# Mutating a minibinder against a Paenibacillus BC1872 family protein

Target, a BC1872 family protein from Paenibacillus (possibly one domain of it): MTQIAEVTKELILGMLPCRELDALVGKYVVEETPEIKWYAVNKEETVIHKDFIFQSEADEWLEFDKEHGPERGLKIVRRELYSKYSEDMFDAWAVEERIVELRLQAKYCESLKRVVVGTGEYVGMFDYIHATPAQRCKAALLAVLDL

Starting minibinder: MDDELAAIVRRFAAELEQVNSAEDILEAHLRFKRRLAAFAEALEEDEDGEARRERRRRIWERAFDRLHDAIDPEQLRRLNEILDRS

The predicted pose of the binder on its target:
């Protein structure tokens, strides 16, 4: 019970493009229903086998792997797969479309300016237009969560 | 294909001449993205997701390079002033 109990401005601003940022955006901004998939991972969470639709398929694969090879300490994990909002510009524009639907354009633009300025680089029209997918995700979360 | 991309860029630059707020810029930018997405989709081929993403990234980059040429310094200054006020 440790996940999103405390989503703060500082947490959001510090995130890199990643699955966790995508999940926050998908959950709070876009309200996307994620795909559920099951994965076999090692101790380091590296994916060894992927894309099972049902847990039972993954469990059967794991049991077969244990019977037919050396023990590798694999486990089956459930993942919620959201669009790559923080990494793909074309997925990221869905975030901004949602901002318009929510009528949060002013808050979003204000937040985006702060996110872009926070990089320490010159802020001008092209910095604003060229904001990365991750920067747009951060701005959208700040706007929707009123942070 | 270059002609259509150039037309999309020119349309965005023309819309930017009429904006008066950061919100207007955002909405013009969204129309630009919609036109680019449609352009990229019309060019899609039988390819995997990573190859498709890379091709879309190249289209985006070419469009932005053209945009830098389409916005003159006076217009850029005006747009920057709008963003500073917002």
């Amino acid at each position: 019970m440790t996940q999103i109990a405390e989503v703060t401005k500082e947490l959001i601003l510090g995130m890199l493009p990643c699955r966790e940022l995508d999940a926050l955006v998908g959950k709070y901004v876009v309200e996307e229903t994620p795909e559920i998939k099951w994965y076999a991972v090692n101790k380091e969470e590296t994916v060894i086998h992927k894309d099972f639709i049902f847990q039972s398929e993954a469990d059967e694969w794991l049991e077969f792997d244990k019977e037919h090879g050396p023990e590798r300490g694999l486990k089956i994990v459930r993942r919620e797969l959201y669009s790559k909002y923080s990494e793909d510009m074309f997925d990221a524009w869905a975030v901004e479309e949602r901002i318009v639907e929510l009528r949060l354009q002013a808050k979003y633009c204000e937040s985006l300016k702060r996110v872009v300025v926070g990089t320490g680089e010159y802020v001008g029209m092209f910095d604003y237009i060229h904001a990365t997918p991750a920067q747009r995700c951060k701005a959208a979360l700040l706007a929707v969560l009123d942070l | 294909m270059d002609d259509e991309l150039a037309a999309i860029v020119r349309r965005f630059a023309a819309e930017l001449e009429q904006v008066n707020s950061a919100e207007d810029i955002l909405e013009a930018h969204l129309r630009f993205k919609r036109r680019l997405a449609a352009f990229a989709e019309a060019l899609e081929e039988d390819e995997d997701g990573e190859a498709r993403r890379e091709r879309r990234r190249r289209i985006w980059e070419r469009a932005f390079d053209r945009l830098h040429d389409a916005i003159d310094p006076e217009q850029l200054r005006r747009l920057n002033e709008i963003l500073d006020r917002s």

All structures and binding outcomes described here were computed, and none was measured.

Trial 1. The mutations R53K/N80F were predicted to underperform the starting design, the first parent, by a wide margin. In the parent, binder Arg53 on helix 3 formed a salt bridge with target Asp88, while binder Asn80 on helix 4 lay against target Gly124 and hydrogen-bonded to the backbone of Met125. A phenylalanine side chain cannot make that bond and may have been too bulky, but the variant could not be placed reliably on the target, so the cause remained uncertain.

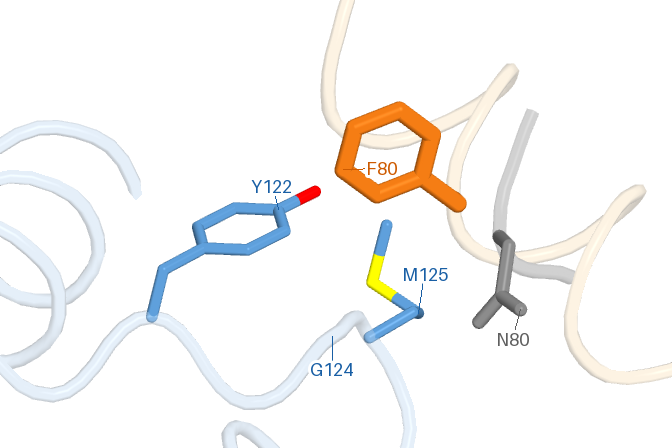
N80F near target Tyr122, Gly124 and Met125, with the old side chain in gray, the new one in orange and target residues in blue. The close-ups each come from a single predicted structure, whose polar contacts are dashed; the text follows the consensus of the predictions, so the two can differ.

Trial 2. The L16A/L67M variant was expected to bind about as well as the parent, which was retained. Shortening binder Leu16 on helix 1 removed its contact with target Met125, and binder Ile25 also lost Met125 and Tyr128. On helix 3, the flexible Met67 kept leucine's contact with target Phe126 and reached Ile129 too. The losses and the gain may have offset each other.

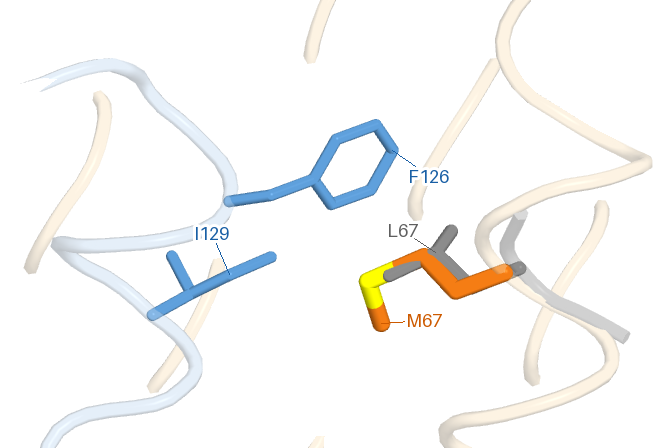
L67M with target Phe126 and Ile129.

Trial 3. The model suggested that M1G did not affect recognition of the target. Neither methionine nor glycine at the binder's N-terminus made a lasting contact, and the mutation was not kept.

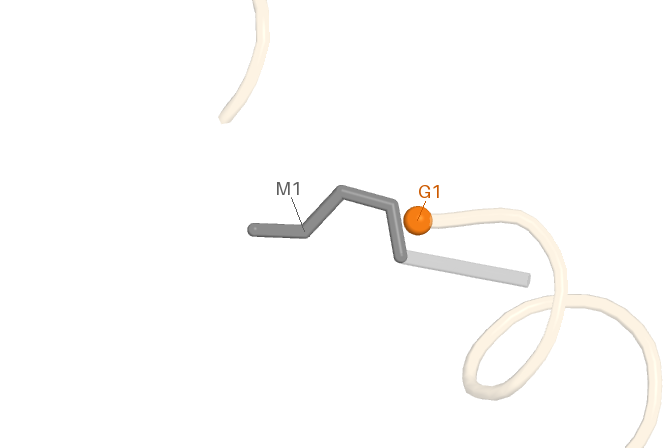
M1G, with no target residue near enough to be drawn.

Trial 4. Carrying L26F/L67F, the binder was predicted to attach more firmly. On helix 2, binder Leu26 had rested against target Gln105, Tyr108 and Cys109, and the larger Phe26 extended this to Glu96 and Val100. Binder Phe67 added target Ile129 to the existing contact with Phe126. The rings probably buried more nonpolar surface, although their separate contributions were unknown. This variant became the parent.

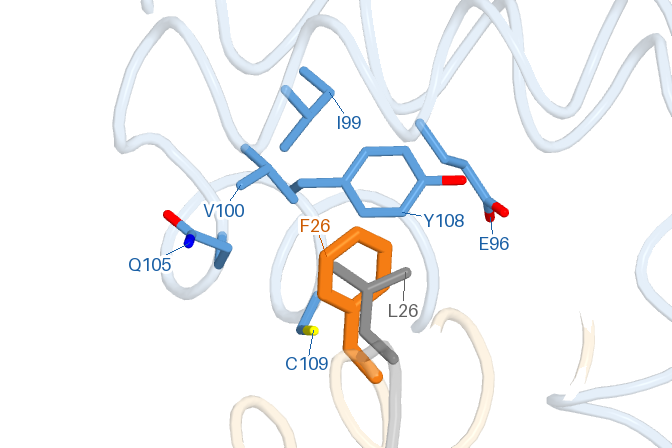
L26F among target Glu96, Ile99, Val100, Gln105, Tyr108 and Cys109.

Trial 5. Applied to the parent, A22G/L30Y/R34Q/R53E disfavored binding in the model and was discarded. On binder helix 2, Gly22 only grazed target Cys109, where alanine had packed, while Tyr30 kept the contact with target Glu97 and added Val100. Neutral Gln34 lost arginine's salt bridge to Glu97. Reversing the charge at binder position 53 removed salt bridges to target Asp88 and Asp91, leaving a faint contact with Phe90. Losing positive charge opposite these acidic residues was a plausible cause, though no mutation was tested alone.

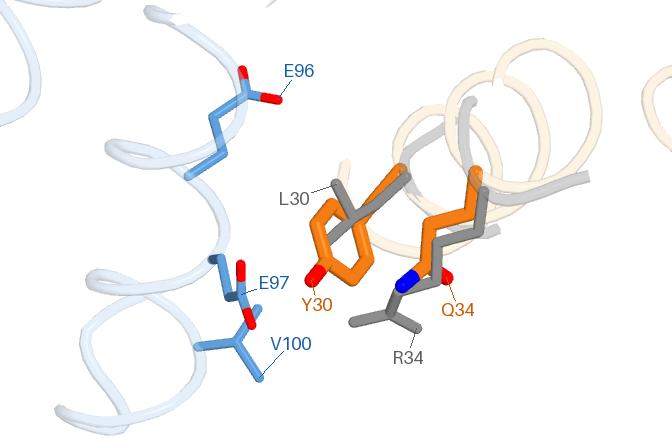
L30Y and R34Q with target Glu96, Glu97 and Val100.

Trial 6. L30R had no clear effect on predicted binding and was not carried forward. Binder Leu30 had packed against target Glu97. Arginine did the same, reached Val100 and formed a salt bridge with Glu97, but binder Glu27 lost its hydrogen bond to target Gln105. The long, partly nonpolar arginine side chain seemed an adequate substitute for leucine, although its extra salt bridge brought no net benefit.

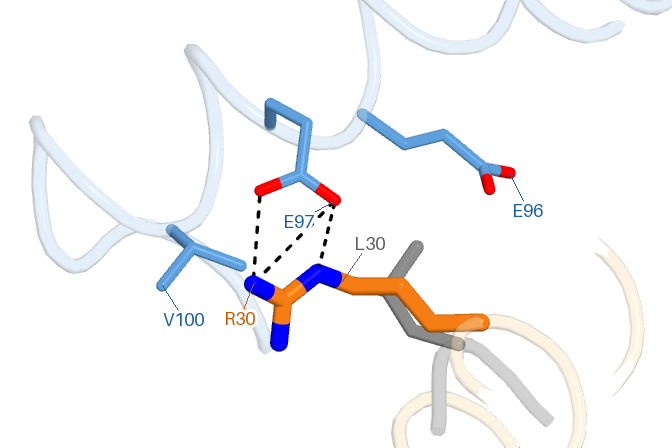
L30R with target Glu96, Glu97 and Val100.

Trial 7. The pair F64W/L76F was predicted to underperform the parent and was dropped. Binder Trp64 on helix 3 touched target Ile129 and His130, just as phenylalanine had. On helix 4, binder Phe76 kept target Phe126 but lost leucine's contact with Met125. Binder Ala22 and Phe67 also separated from target Cys109 and Ile129, respectively. One or both of the larger rings may have disturbed a surface that was already well fitted.

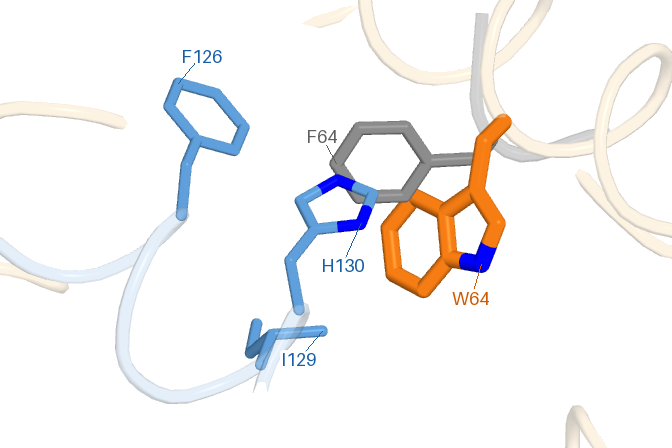
F64W with target Phe126, Ile129 and His130.

Trial 8. The K33I variant probably bound better, according to the model, and became the parent. Binder Lys33 on helix 2 had packed against target Trp93 and formed a salt bridge with Glu96, but it also sat near the positively charged Arg136. Isoleucine kept only the Trp93 contact. Elsewhere, binder His29 gained a hydrogen bond to target Arg136, and binder Trp60 and Glu61 engaged target His130, while binder Phe67 and Asn80 lost their packing on target Ile129 and Gly124. Relieving charge repulsion and placing a nonpolar group beside the tryptophan apparently outweighed the lost salt bridge.

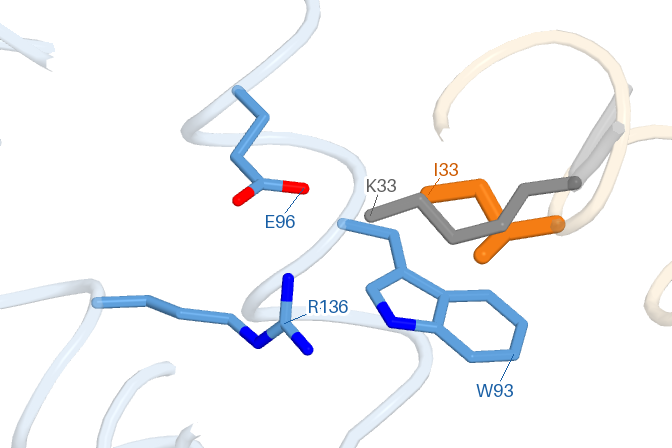
K33I with target Trp93, Glu96 and Arg136.

Trial 9. The model suggested that L83I hindered recognition of the target, so leucine stayed. Binder Leu83 on helix 4 had packed against target Met125 and Tyr128, and isoleucine touched these plus Val123 and Gly124. Binder Phe67 regained target Ile129, but binder Trp60 and Glu61 both lost target His130. Isoleucine branches closer to the backbone than leucine does, which may have shifted how the binder sat despite the added local contacts.

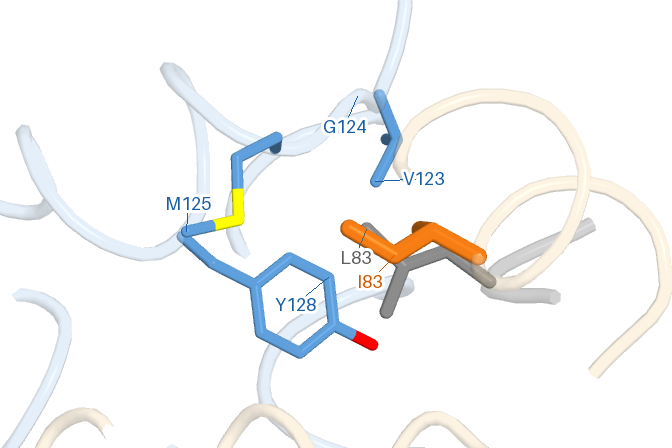
L83I with target Val123, Gly124, Met125 and Tyr128.

Trial 10. With F26H, the binder was expected to attach about as firmly as the parent, which kept Phe26. Histidine preserved packing against target Glu96, Gln105 and Tyr108, exchanged Val100 and Cys109 for Ile99, and hydrogen-bonded to Tyr128 and the Glu96 backbone. Among other shifts, binder Arg56 gained a salt bridge with target Asp88, and binder Glu23 lost target Ala106. The site seemed to accept a smaller, polar ring whose hydrogen bonds could make up for reduced nonpolar surface.

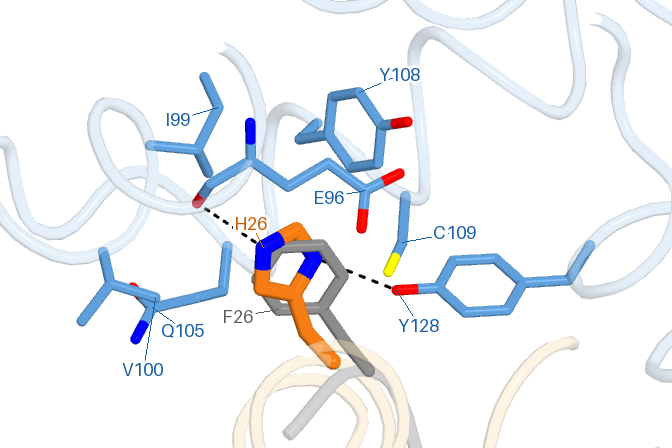
F26H among target Glu96, Ile99, Val100, Gln105, Tyr108, Cys109 and Tyr128.

Trial 11. Introduced into the parent, I71F disfavored binding in the prediction and was set aside. Binder Ile71, in the loop between helices 3 and 4, had packed against target Phe126, whereas the new ring hardly reached it. Binder Asn80 regained target Gly124, and binder Glu23 lost target Ala106. The rigid ring may have fitted this loop poorly, though the contacts alone did not settle the cause.

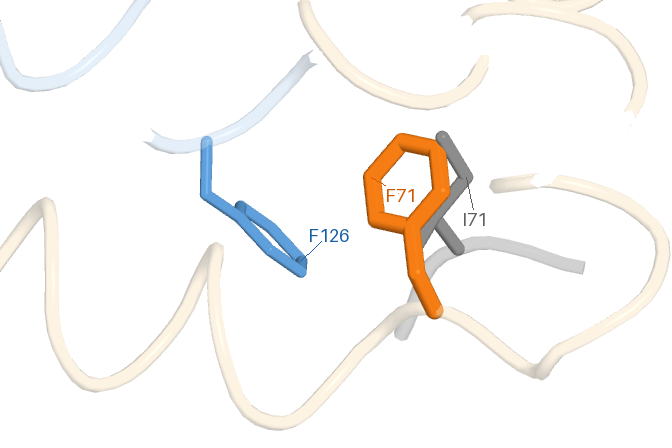
I71F with target Phe126.

Trial 12. L30Q weakened predicted binding and was not kept. In this parent, binder Leu30 packed against target Glu96, but glutamine only brushed Glu96 and Glu97. Hydrogen bonds from binder Glu27 to target Gln105 and from binder His29 to target Arg136 disappeared, although binder Phe67 regained target Ile129. Glutamine seemed to offer neither the packing of leucine nor the compensating charge of arginine.

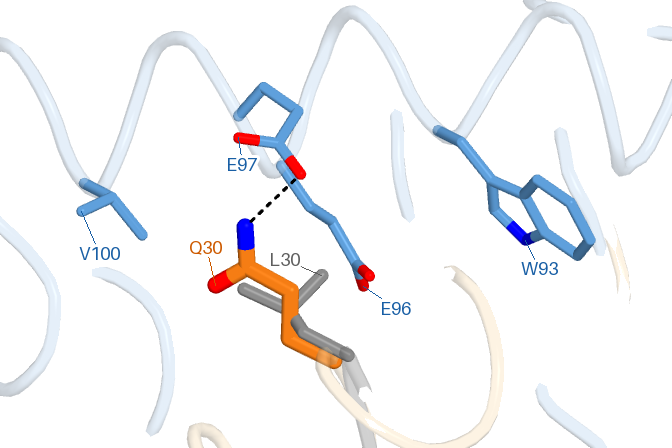
L30Q with target Trp93, Glu96, Glu97 and Val100.

Trial 13. The set H29D/A37I/R58A/S86L was predicted to outperform the parent and replaced it. On helix 2, binder His29 had hydrogen-bonded to target Glu96 and Arg136 and touched Ile129. Aspartate instead formed a salt bridge with Arg136, at the price of lying near the like-charged Glu96. Binder Ile37 added target Trp93 to alanine's contact with Phe90, and binder Leu30 and Ile33 gained target Trp93 and Met89, respectively. Binder position 58 stayed out of contact. At the C-terminus, where serine had made no stable contact, binder Leu86 packed against target Cys109, Glu110, Lys113 and Tyr128 and hydrogen-bonded to Lys113 through its backbone. Both the charge pairing and the wider nonpolar coverage could have helped, but their effects were not separated.

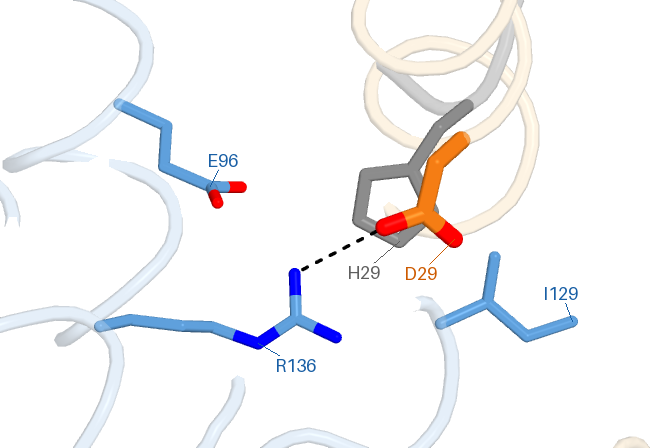
H29D with target Glu96, Ile129 and Arg136.

Trial 14. The F64Y/L86F variant probably bound far worse, by the model's estimate, and was discarded. Binder Tyr64 kept target Ile129 and His130 and gained a hydrogen bond to the Ile129 backbone, but lost Phe126. Binder Phe86 kept target Cys109, Glu110 and the backbone bond to Lys113, yet no longer packed against Lys113 or Tyr128. Binder Leu30 also came away from target Trp93 and Glu96. As in trial 7, enlarging well-packed residues may have spoiled the fit, with neither mutation identifiable as the cause.

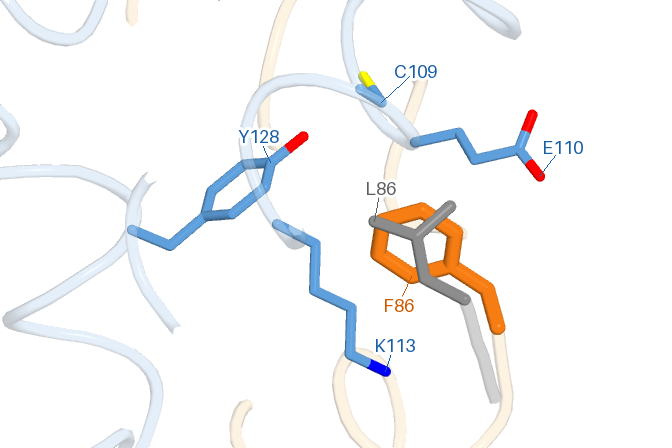
L86F with target Cys109, Glu110, Lys113 and Tyr128.

Trial 15. The model suggested that I25F/E27P/I33L/L83F severely hindered recognition, and none of these mutations was kept. In the parent, binder Ile25 and Leu83 packed against target Met125, with Leu83 also reaching Tyr128 and Lys113. Binder Glu27 hydrogen-bonded to target Gln105, and binder Ile33 lay against target Met89 and Trp93. No dependable arrangement emerged for the variant. Proline could have distorted helix 2, and the added rings could have crowded Met125, but both explanations were conjecture.

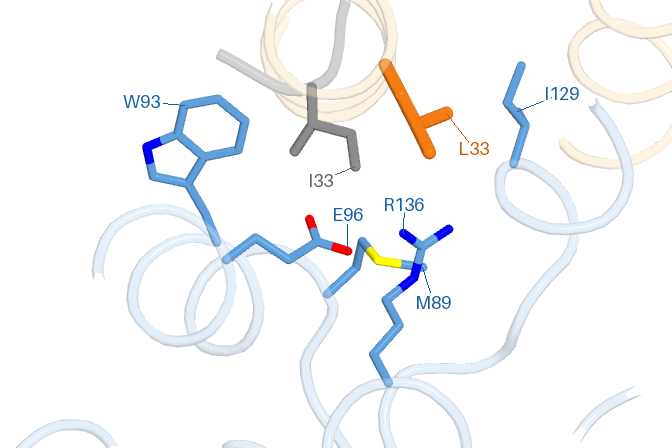
I33L with target Met89, Trp93, Glu96, Ile129 and Arg136.

Trial 16. Bearing L30P, the binder was predicted to attach much less firmly, so the parent stood. Binder Leu30 had packed against target Trp93, Glu96 and Glu97, with a backbone hydrogen bond to Trp93. The variant had no trustworthy bound structure. Proline lacks the amide hydrogen that a helix needs for its internal bonding, so it probably disrupted helix 2 in the middle of the interface.

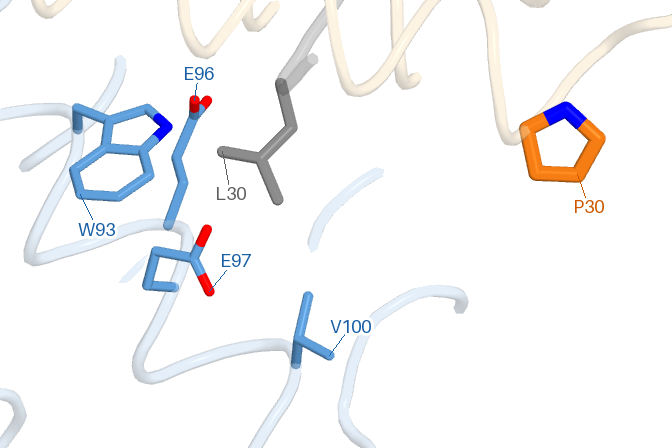
L30P, laid onto the parent's pose, with target Trp93, Glu96, Glu97 and Val100.

Trial 17. Applied to the parent, R56G/I71L was roughly neutral for predicted binding and was not adopted. On helix 3, binder Gly56 lost arginine's salt bridge to target Asp88 and most of its contact with Phe90, but binder Arg52, a turn away, took over both. Binder Leu71 lost target Phe126, and binder Leu30 lost target Trp93 and Glu96. The neighboring arginine may have compensated. The result also suggested that the Phe126 contact of Ile71 was dispensable, so its weakening probably did not explain trial 11 by itself.

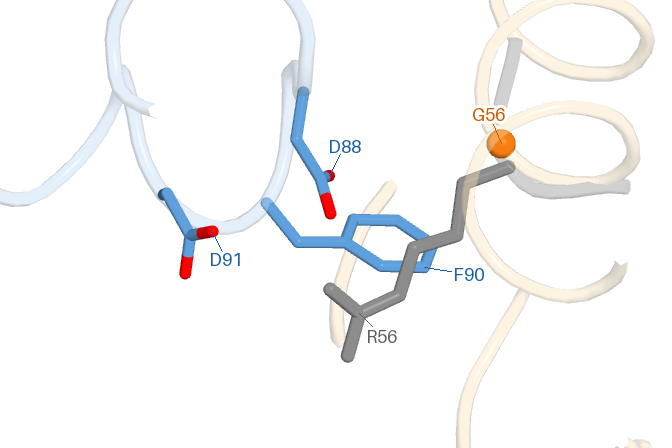
R56G with target Asp88, Phe90 and Asp91.

Trial 18. F26M/I33L/R56Q/E61R greatly weakened predicted binding and was discarded. Binder Met26 kept most of the ring's contacts, exchanging target Gln105 for Ile99, while binder Leu33 kept target Met89 but lost Trp93. On helix 3, binder Gln56 retained target Phe90 without the Asp88 salt bridge, and binder Arg61 lost glutamate's hydrogen bond to target His130. Binder Leu30, Leu36 and Arg53 also lost interactions with target Trp93, Phe90 and Lys84, respectively. These losses may have added up, and no single mutation could be blamed.

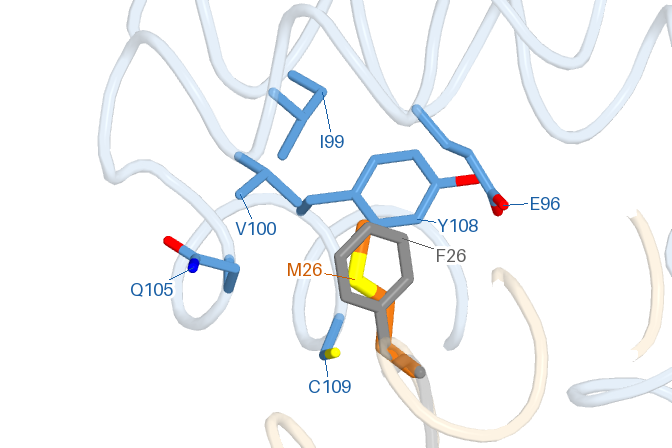
F26M among target Glu96, Ile99, Val100, Gln105, Tyr108 and Cys109.

The best design came from trial 13 and carried L26F/H29D/K33I/A37I/R58A/L67F/S86L. It was predicted to bind far better than the starting design, with a confidently modelled interface.

Final sequence: MDDELAAIVRRFAAELEQVNSAEDIFEADLRFIRRLIAFAEALEEDEDGEARRERRRAIWERAFDRFHDAIDPEQLRRLNEILDRL

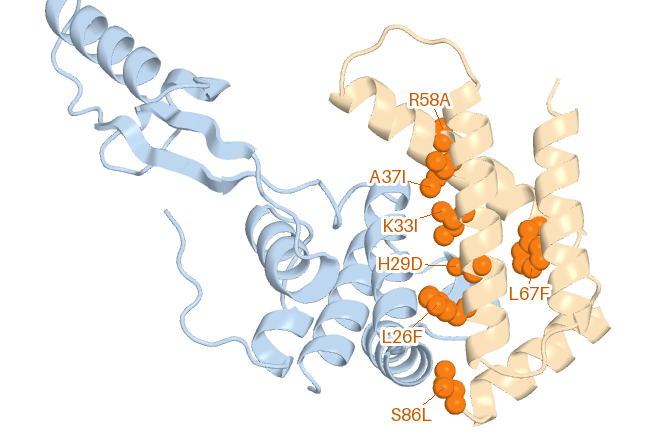
The final complex, with the target in pale blue, the binder in pale orange and side chains that differ from the start as orange spheres.

Against this target, the predictions favored close nonpolar packing at several sites. Binder helix 2 covered target Met89, Phe90 and Trp93 with Ile33, Leu36 and Ile37, and replacing lysine at position 33 was the only gain traced to a single mutation. Binder position 26 suited a ring, either phenylalanine or histidine, beside target Tyr108, and position 30 accepted leucine or arginine. Binder Phe64, Phe67, Leu76 and Leu83 covered the target stretch from Met125 to His130, while Leu86 lay near target Cys109 and Tyr128.

The favored design also matched the target's charges, with binder Arg34 facing target Glu97, binder arginines on helix 3 near target Asp88, and binder Asp29 facing target Arg136. Hydrogen bonds joined binder Glu27, Glu61 and Asn80 to target Gln105, His130 and the Met125 backbone, respectively.

The predictions argued against lysine at binder position 33, proline or glutamine at 30, phenylalanine at 71 and isoleucine at 83. Larger residues at 64, 76, 80 and 86 also appeared in poorer variants, though only alongside other mutations. Overall, the model favored adding nonpolar bulk where target surface remained uncovered, and preserving side-chain shape where the fit was already close.